The target was a HIT domain-containing protein from an unclassified Micromonospora.

Target sequence: MADGLERLWTPHRMTYISGEGRPEGGYEKPAGCPFCLAPGLPADQSLVVARGRHVFALLNLYPYNPGHLLVCPYRHVADYPDLDAEETGELAVFTQTAMRMIRKVSNAHGFNLGMNQGGVAGAGIAAHLHQHVVPRWGGDANFMPVIGRTKVLPQLLTDTRDLFAEAWPA

Starting minibinder: QSLVDQFKNYTQLLFNIFLLKNGQTVDNYDEKGLLAYIKKQFKLFVQQQNLVLGLFDTEKEIDDYVDENMADLKEHIEKMVEELRQ

Co-folded model of the target and the binder:
């Protein structure tokens, strides 16, 4: 089997790490939250493609389609209503930017947008809010609901990160 | 809705990745290198879809399917590139 399987990208930073408490009782960054950790990782060790003042964008490690982005606040906050106005505004702008950029570089035909809110929304990092931006092409809808366990072109993940980081407008 | 037709959806993404990785542009790129890259990605795509769909029993059948459809992909890519140059 190819060396790529032996060197699968696995964020070992998902393990619990003792966090540094904040003196004023603000949000303490939980150890092991990959969204809290991702903005500080070296560029070749993260899937981050763009950084704003209040939010950032990164590729989903488990994409449904190539180019599946997540837009997240830097602050460890779980619920959409708990975002402040600056975070909410920039989240919307980054989502629009992601859609335009992905369409430009990939000719995506459409998008699914959404968040998993609440404890029953599914596995993953529900404690840190993330807006999904899922590119869609004609014909793929017939396979996505049935083939949720099979990823499309998963080998492209880091190349897609590099392209999106390059293509993201300044 | 054939596998090759589905794969065509991803060719613009793949082209732009190829250009970035190789420091090339839409106006000046290694066409043979691109086709080799596209063929490799197409074969991986077919293998991945076959895990669920079970359309092919052997690696040779997959290779034959890929080879049979490369002319169609090449034509699609040439049209796509011409549109991107405009």
């Amino acid at each position: 089997m190819a060396d790529g399987l032996e060197r699968l990208w696995t964020p070992h930073r998902m393990t619990y790490i003792s966090g540094e408490g904040r003196p004023e009782g603000g949000y303490e960054k939980p150890a092991g939250c990959p969204f809290c950790l991702a903005p500080g990782l070296p560029a070749d060790q993260s899937l981050v493609v763009a950084r704003g003042r209040h939010v950032f964008a990164l590729l989903n490690l488990y994409p449904y389609n190539p180019g599946h982005l997540l837009v997240c606040p830097y602050r460890h906050v779980a619920d959409y209503p708990d975002l402040d106005a600056e975070e909410t505004g920039e989240l919307a702008v980054f989502t629009q930017t992601a859609m335009r950029m992905i369409r430009k570089v990939s000719n995506a035909h459409g998008f699914n947008l959404g968040m998993n809110q609440g404890g029953v929304a599914g596995a993953g990092i529900a404690a840190h809010l993330h807006q999904h931006v899922v590119p869609r092409w004609g014909g793929d809808a017939n396979f996505m609901p049935v083939i949720g366990r099979t990823k499309v072109l998963p080998q492209l993940l880091t190349d897609t990160r590099d392209l999106f980081a390059e293509a993201w407008p300044a | 809705q054939s596998l090759v037709d589905q794969f065509k959806n991803y060719t613009q993404l793949l082209f732009n990745i190829f250009l970035l990785k190789n420091g090339q542009t839409v106006d000046n790129y290694d066409e043979k290198g691109l086709l080799a890259y596209i063929k490799k990605q197409f074969k991986l795509f077919v293998q991945q879809q076959n895990l669920v769909l079970g359309l092919f029993d052997t690696e040779k059948e997959i290779d034959d399917y890929v080879d049979e459809n490369m002319a169609d992909l090449k034509e699609h890519i040439e049209k796509m590139v011409e549109e991107l140059r405009q």

All structures and effects on binding below are a model's predictions, and none was measured.

## Variant 1: I17V/K21L/Y37K

Predicted affinity for I17V/K21L/Y37K was severely compromised relative to the template, the best design so far and here the starting sequence. On the binder's first helix, I17 had rested against target D159 and L163, and K21 had formed a salt bridge with D159. Y37, on the second helix, had only grazed the target. The variant could not be placed reliably, so its contacts are unknown. Trimming a hydrophobic side chain while removing the neighboring charge pair may have undermined this patch.

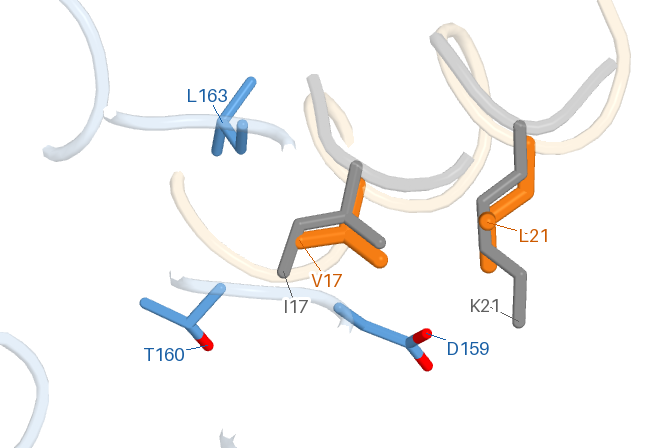
I17V and K21L near target D159, T160 and L163, with old side chains in gray, new ones in orange and target residues in blue. Dashes in these pictures mark polar contacts in a single prediction; a bond that most other predictions lack is treated as absent in the text.

## Variant 2: L13I/I17V/F45M

L13I/I17V/F45M yielded a binder predicted to grip the target less firmly than the template. On the first helix, I13 kept the leucine's contact with target S106 and added P66, while V17 still met D159 and L163. On the second, F45 had lain against target V152 and L153, but methionine only brushed L153. Binder N9 also lost its hydrogen bond to the target's G138 backbone. Hydrophobic character alone was apparently insufficient, and side-chain shape may have mattered too.

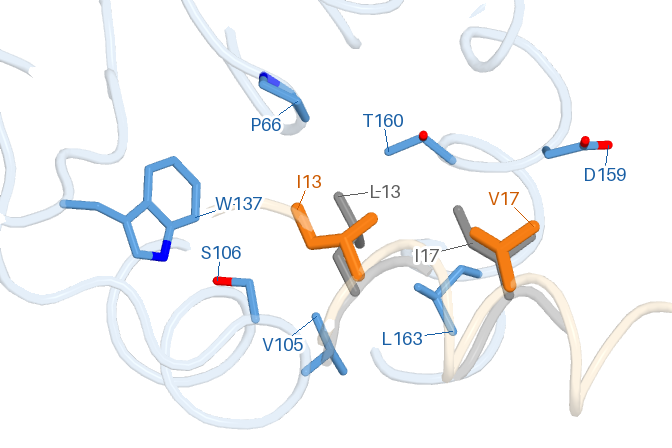
L13I and I17V beside target P66, S106, D159 and L163.

## Variant 3: L13E/F45S

In the presence of L13E/F45S, predicted binding appeared greatly diminished, and no dependable complex emerged. Binder L13 had touched target S106, in a neighborhood that includes the nonpolar P66, L163 and F164. A carboxylate would probably be costly to bury there, and serine at binder position 45 could hardly replace an aromatic ring against target V152 and L153.

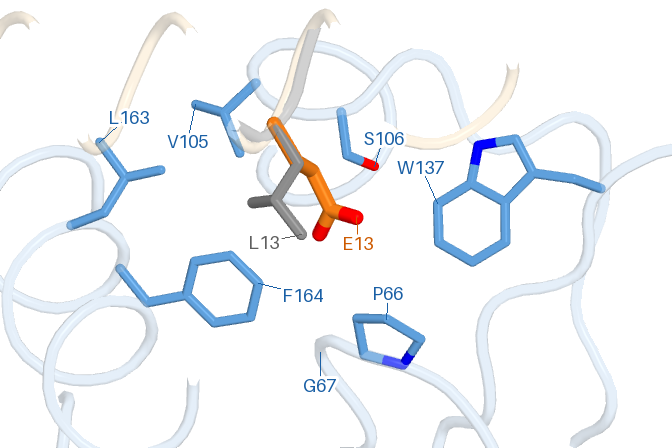
L13E, with the variant laid onto the template's pose, among target P66, S106, L163 and F164.

## Variant 4: L13V/L20W

Modelled affinity fell sharply with L13V/L20W. In the template, binder L13 met target S106, and L20, two turns along the helix, lay against D162, L163 and E166. The variant had no trustworthy placement. Valine may have been too short at one site, or tryptophan too bulky at the other.

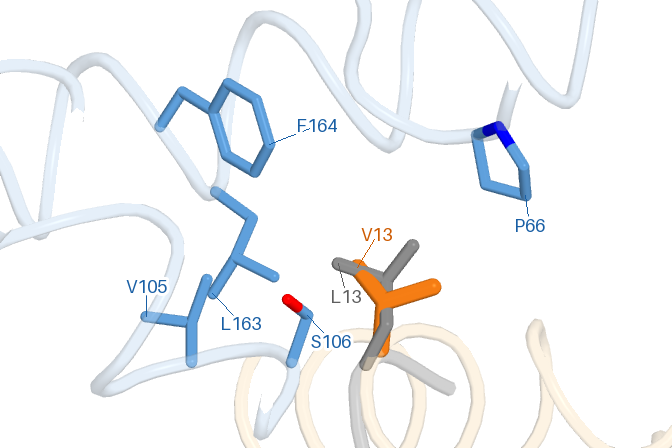
L13V near target P66, V105, S106, L163 and F164.

## Variant 5: N9S/Y10N/Q12L

N9S/Y10N/Q12L gave a binder expected to hold the target about as firmly as the template, which was retained. Binder S9 preserved the backbone hydrogen bond to target W137 but lost the bond to G138. Y10 had contacted target P66, W137, V152 and L153, whereas asparagine only skimmed P66 and F143. L12 gave up the glutamine's bond to the target's K104 backbone while staying against V105, S106 and N107.

Elsewhere, binder L14, Q41 and L44 lost contacts, while I17 reached target T160 and F45 reached F143. These gains may have offset the losses.

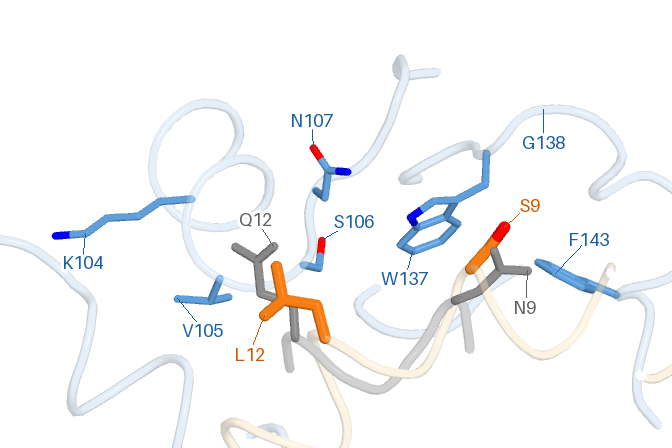
Q12L and N9S beside target K104, V105, S106, N107, W137 and G138.

## Variant 6: Y10F/Q48M

With Y10F/Q48M, predicted binding appeared enhanced, and this variant became the template. Binder F10, lacking the tyrosine hydroxyl, stayed against target P66 and W137 but no longer engaged V152 and L153. On the second helix, Q48 had hydrogen-bonded to target Q155 and the L153 backbone; methionine instead made nonpolar contact with V146 and L153. Binder Q41 and L44 let go of target Q155, and L14 loosened from L156.

Both mutations removed polar groups beside hydrophobic target residues, which plausibly lowered the cost of shedding water. Their separate contributions were not resolved.

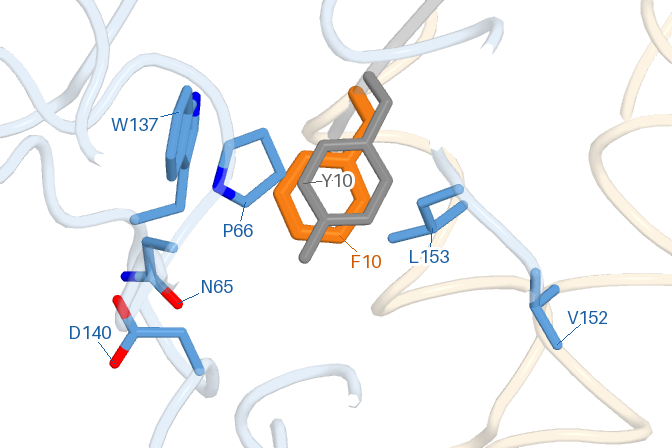
Y10F among target P66, W137, V152 and L153.

## Variant 7: Q12A/F45W

Predicted affinity for Q12A/F45W was compromised relative to the new template. Binder A12 touched target S106 and N107 but could not keep the glutamine's hydrogen bond to the K104 backbone. W45 met target F143, as F45 did in this template. The variant carrying Q12L had lost the same bond without a net penalty, so alanine's small surface or tryptophan's bulk may have mattered more.

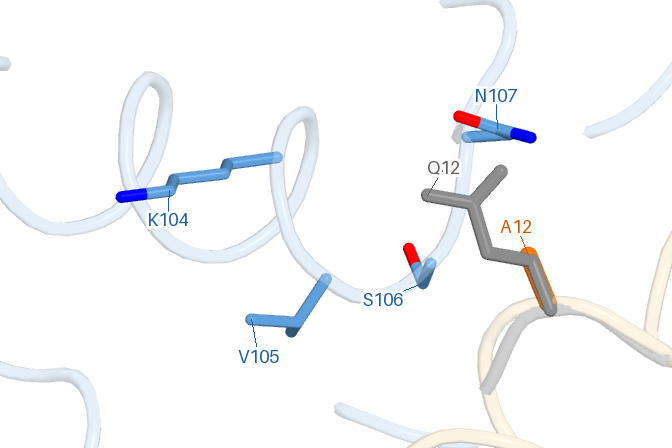
Q12A beside target K104, V105, S106 and N107.

## Variant 8: N9K/L20Y/L44M

N9K/L20Y/L44M produced a binder predicted to grip far less firmly. Binder K9 retained the bonds to target W137 and G138, and Y20 kept the leucine's neighbors, D162, L163 and E166. M44, on the second helix, engaged target F143, where leucine had only grazed V152. Binder I17, M48 and L51 gained contacts, although Q12 lost its bond to target K104. These changes did not account for so large a decline.

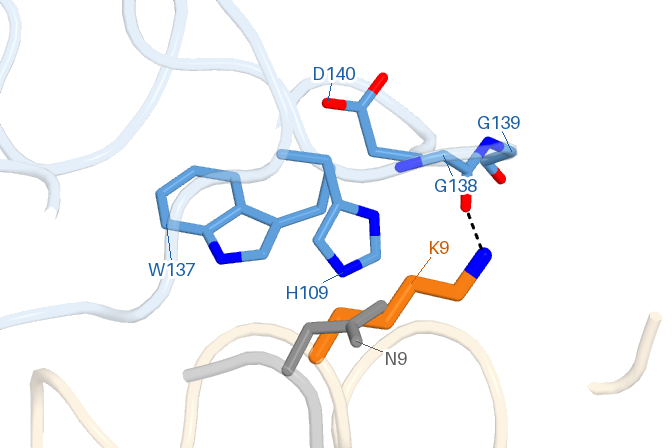
N9K near target H109, W137, G138 and D140.

## Variant 9: F10P/L14M

In the presence of F10P/L14M, modelled binding appeared much weaker. Proline at binder position 10 touched target F143 but abandoned P66 and W137, and M14 lost even the leucine's light contact with L156. New contacts from binder L13 and I17 did not compensate. Proline lacks a backbone amide hydrogen and may have distorted the first helix, which could explain why this variant suffered when the one carrying Y10N had not.

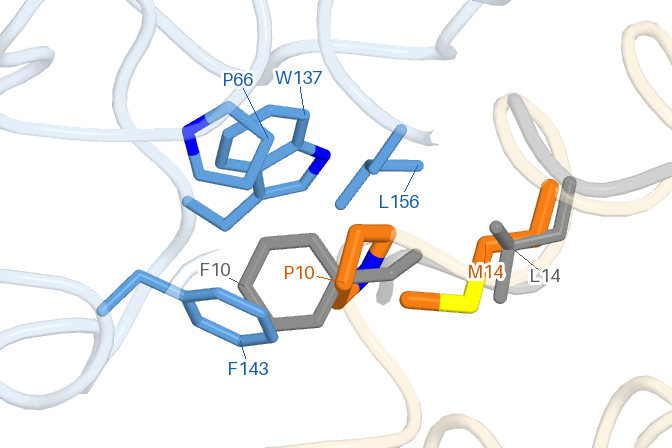
F10P and L14M with target P66, W137, F143 and L156.

## Variant 10: L13S/K21Q

Expected affinity dropped steeply with L13S/K21Q, and the complex could not be modelled with confidence. Serine removed most of the nonpolar side chain that binder L13 had presented to target S106. Glutamine at position 21 could still donate hydrogen bonds but lacked the charge for a salt bridge with target D159. Either loss could have loosened the first helix.

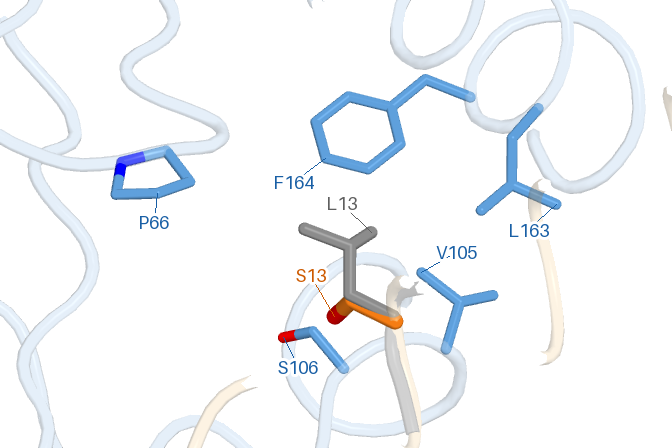
L13S, with the variant laid onto the template's pose, near target P66, S106, L163 and F164.

## Variant 11: N9M/M48K

N9M/M48K yielded a binder with a weaker predicted grip. Binder M9 kept the backbone bond to target W137 and lay along G138 and G139, but the hydrogen bond to G138 disappeared. K48 touched target V152 in place of the methionine's V146 and L153. Lysine's charge was probably ill suited to this hydrophobic patch.

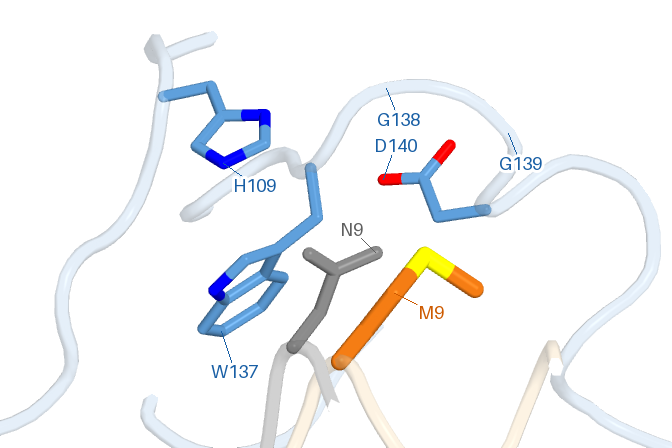
N9M alongside target W137, G138 and G139.

## Variant 12: N9S/Y37R

With N9S/Y37R, computed binding appeared diminished. Binder S9 again held target W137 but lost the bond to G138. R37, like the tyrosine before it, scarcely reached target D159 and formed no salt bridge. The missing hydrogen bond may have contributed, although N9S had earlier been tolerated alongside other mutations.

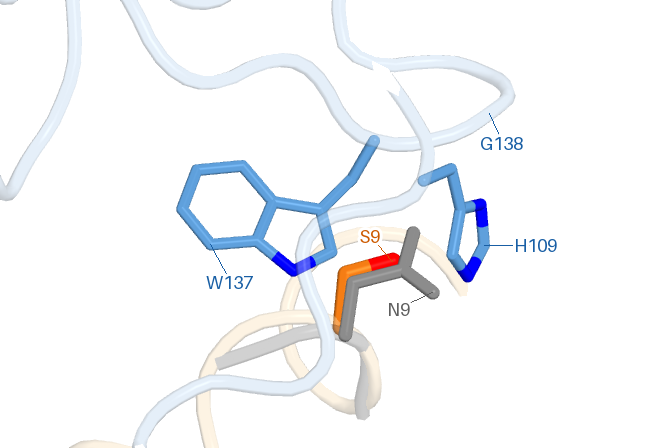
N9S near target H109, W137 and G138.

## Variant 13: L13F/K21A

Predicted affinity for L13F/K21A was strongly compromised. Binder F13 reached beyond target S106 to P66, W137, T160, L163 and F164, while A21 lost both the salt bridge and the contact with D159. Binder Q6, M48 and L51 gained contacts, and Q12 left target S106. A broader contact surface thus did not ensure a better prediction: the ring may have crowded its site, or the lost charge pair may have outweighed it.

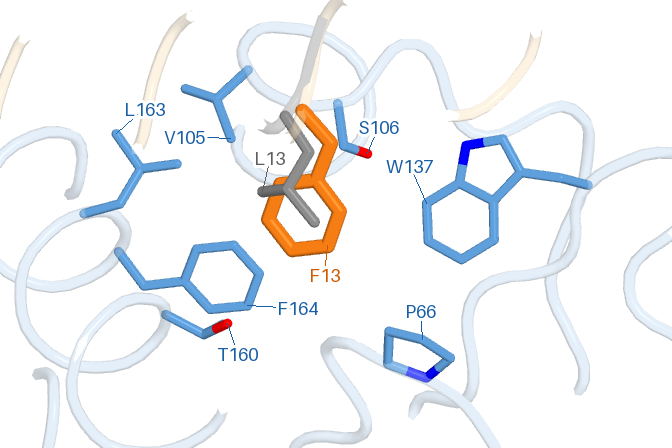
L13F among target P66, S106, W137, T160, L163 and F164.

## Variant 14: N9H/L20K

N9H/L20K gave a binder expected to hold the target much less firmly. Binder H9 preserved the bonds to target W137 and G138. K20 remained against target D162, L163 and E166 and even formed a salt bridge with E166. The contacts offered no clear explanation, although an exposed salt bridge often contributes little, and leucine may have covered L163 better.

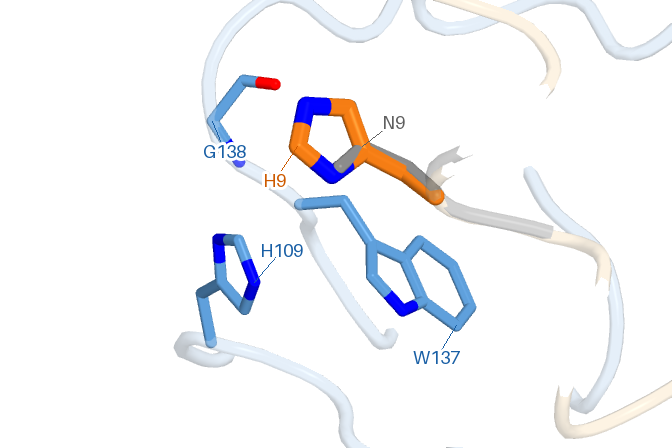
N9H, with the old binder laid onto the new pose, near target H109, W137 and G138.

## Variant 15: L13K/L20S

In the presence of L13K/L20S, predicted binding appeared greatly reduced, and the binder adopted a different pose. Its K13 met target K104 instead of S106, while S20 had no stable contact in place of the leucine's with D162, L163 and E166. Putting polar residues at two hydrophobic positions on one helical face probably removed the surface that had seated the helix.

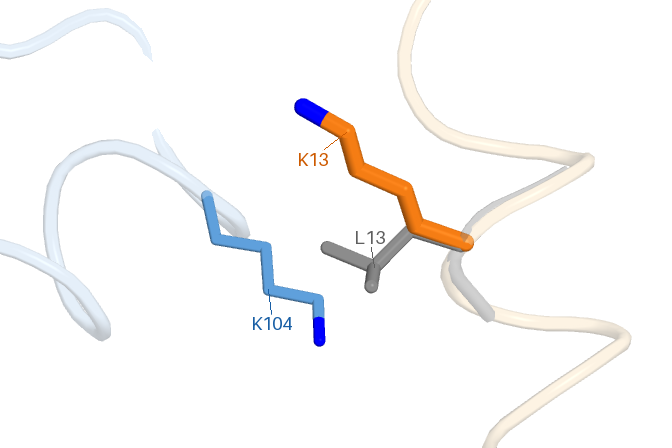
L13K, with the old binder laid onto the new pose, beside target K104.

## Variant 16: L14F/L51E/L55K

Predicted affinity for L14F/L51E/L55K was improved, and the mutations were kept. Binder F14 settled against target L156, which leucine had only brushed. E51, on the second helix, lightly touched target V146, where leucine had made no lasting contact, and loop position 55 remained unengaged. The larger ring plausibly closed a gap, while the charged residues may have suited positions facing solvent. No variant separated these effects.

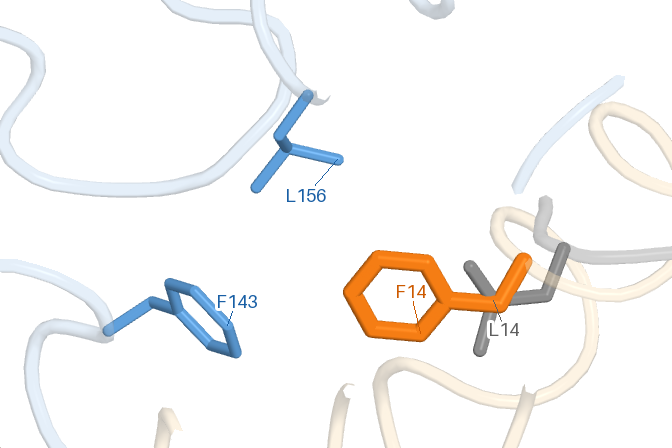
L14F with target F143 and L156.

## The final design and the target's preferences

This last variant was the best overall, carrying Y10F/L14F/Q48M/L51E/L55K. It was predicted to bind far better than the starting design, with a confidently modelled interface.

Final sequence: QSLVDQFKNFTQLFFNIFLLKNGQTVDNYDEKGLLAYIKKQFKLFVQMQNEVLGKFDTEKEIDDYVDENMADLKEHIEKMVEELRQ

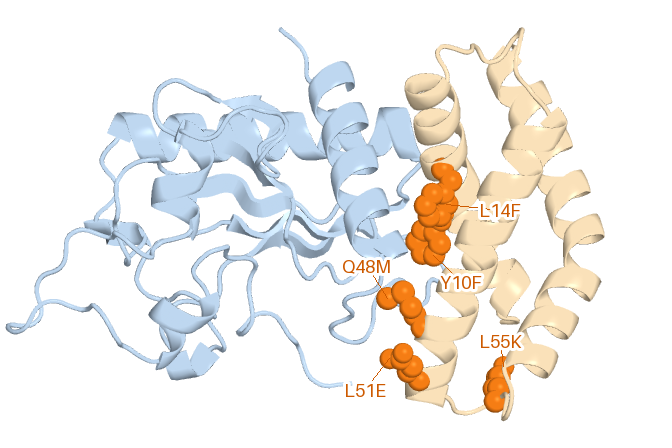
The whole final complex, with the target in pale blue, the binder in pale orange and side chains that differ from the start as orange spheres.

The predictions favored a first helix with a closely fitted hydrophobic face: F10 against target P66, W137 and F143, L13 against S106, F14 against L156, I17 against D159 and L163, and L20 against D162, L163 and E166. Polar binder residues flanked it, with N9 bonding to target W137 and G138, N16 to the V105 backbone, and K21 pairing with D159. On the second helix, nonpolar L44 met target V152, F45 and M48 met F143, and Q49 bonded to the N142 backbone.

Every variant that replaced binder L13, I17, L20, K21 or F45 fared worse, although mutations always came in groups and individual blame remained uncertain. The predictions therefore favored keeping these residues, with aromatic rings at positions 10 and 14 and methionine at 48, and they accommodated charge at the peripheral positions 51 and 55. They argued against proline in the first helix, polar or charged residues on the hydrophobic face, and giving up the salt bridge to target D159.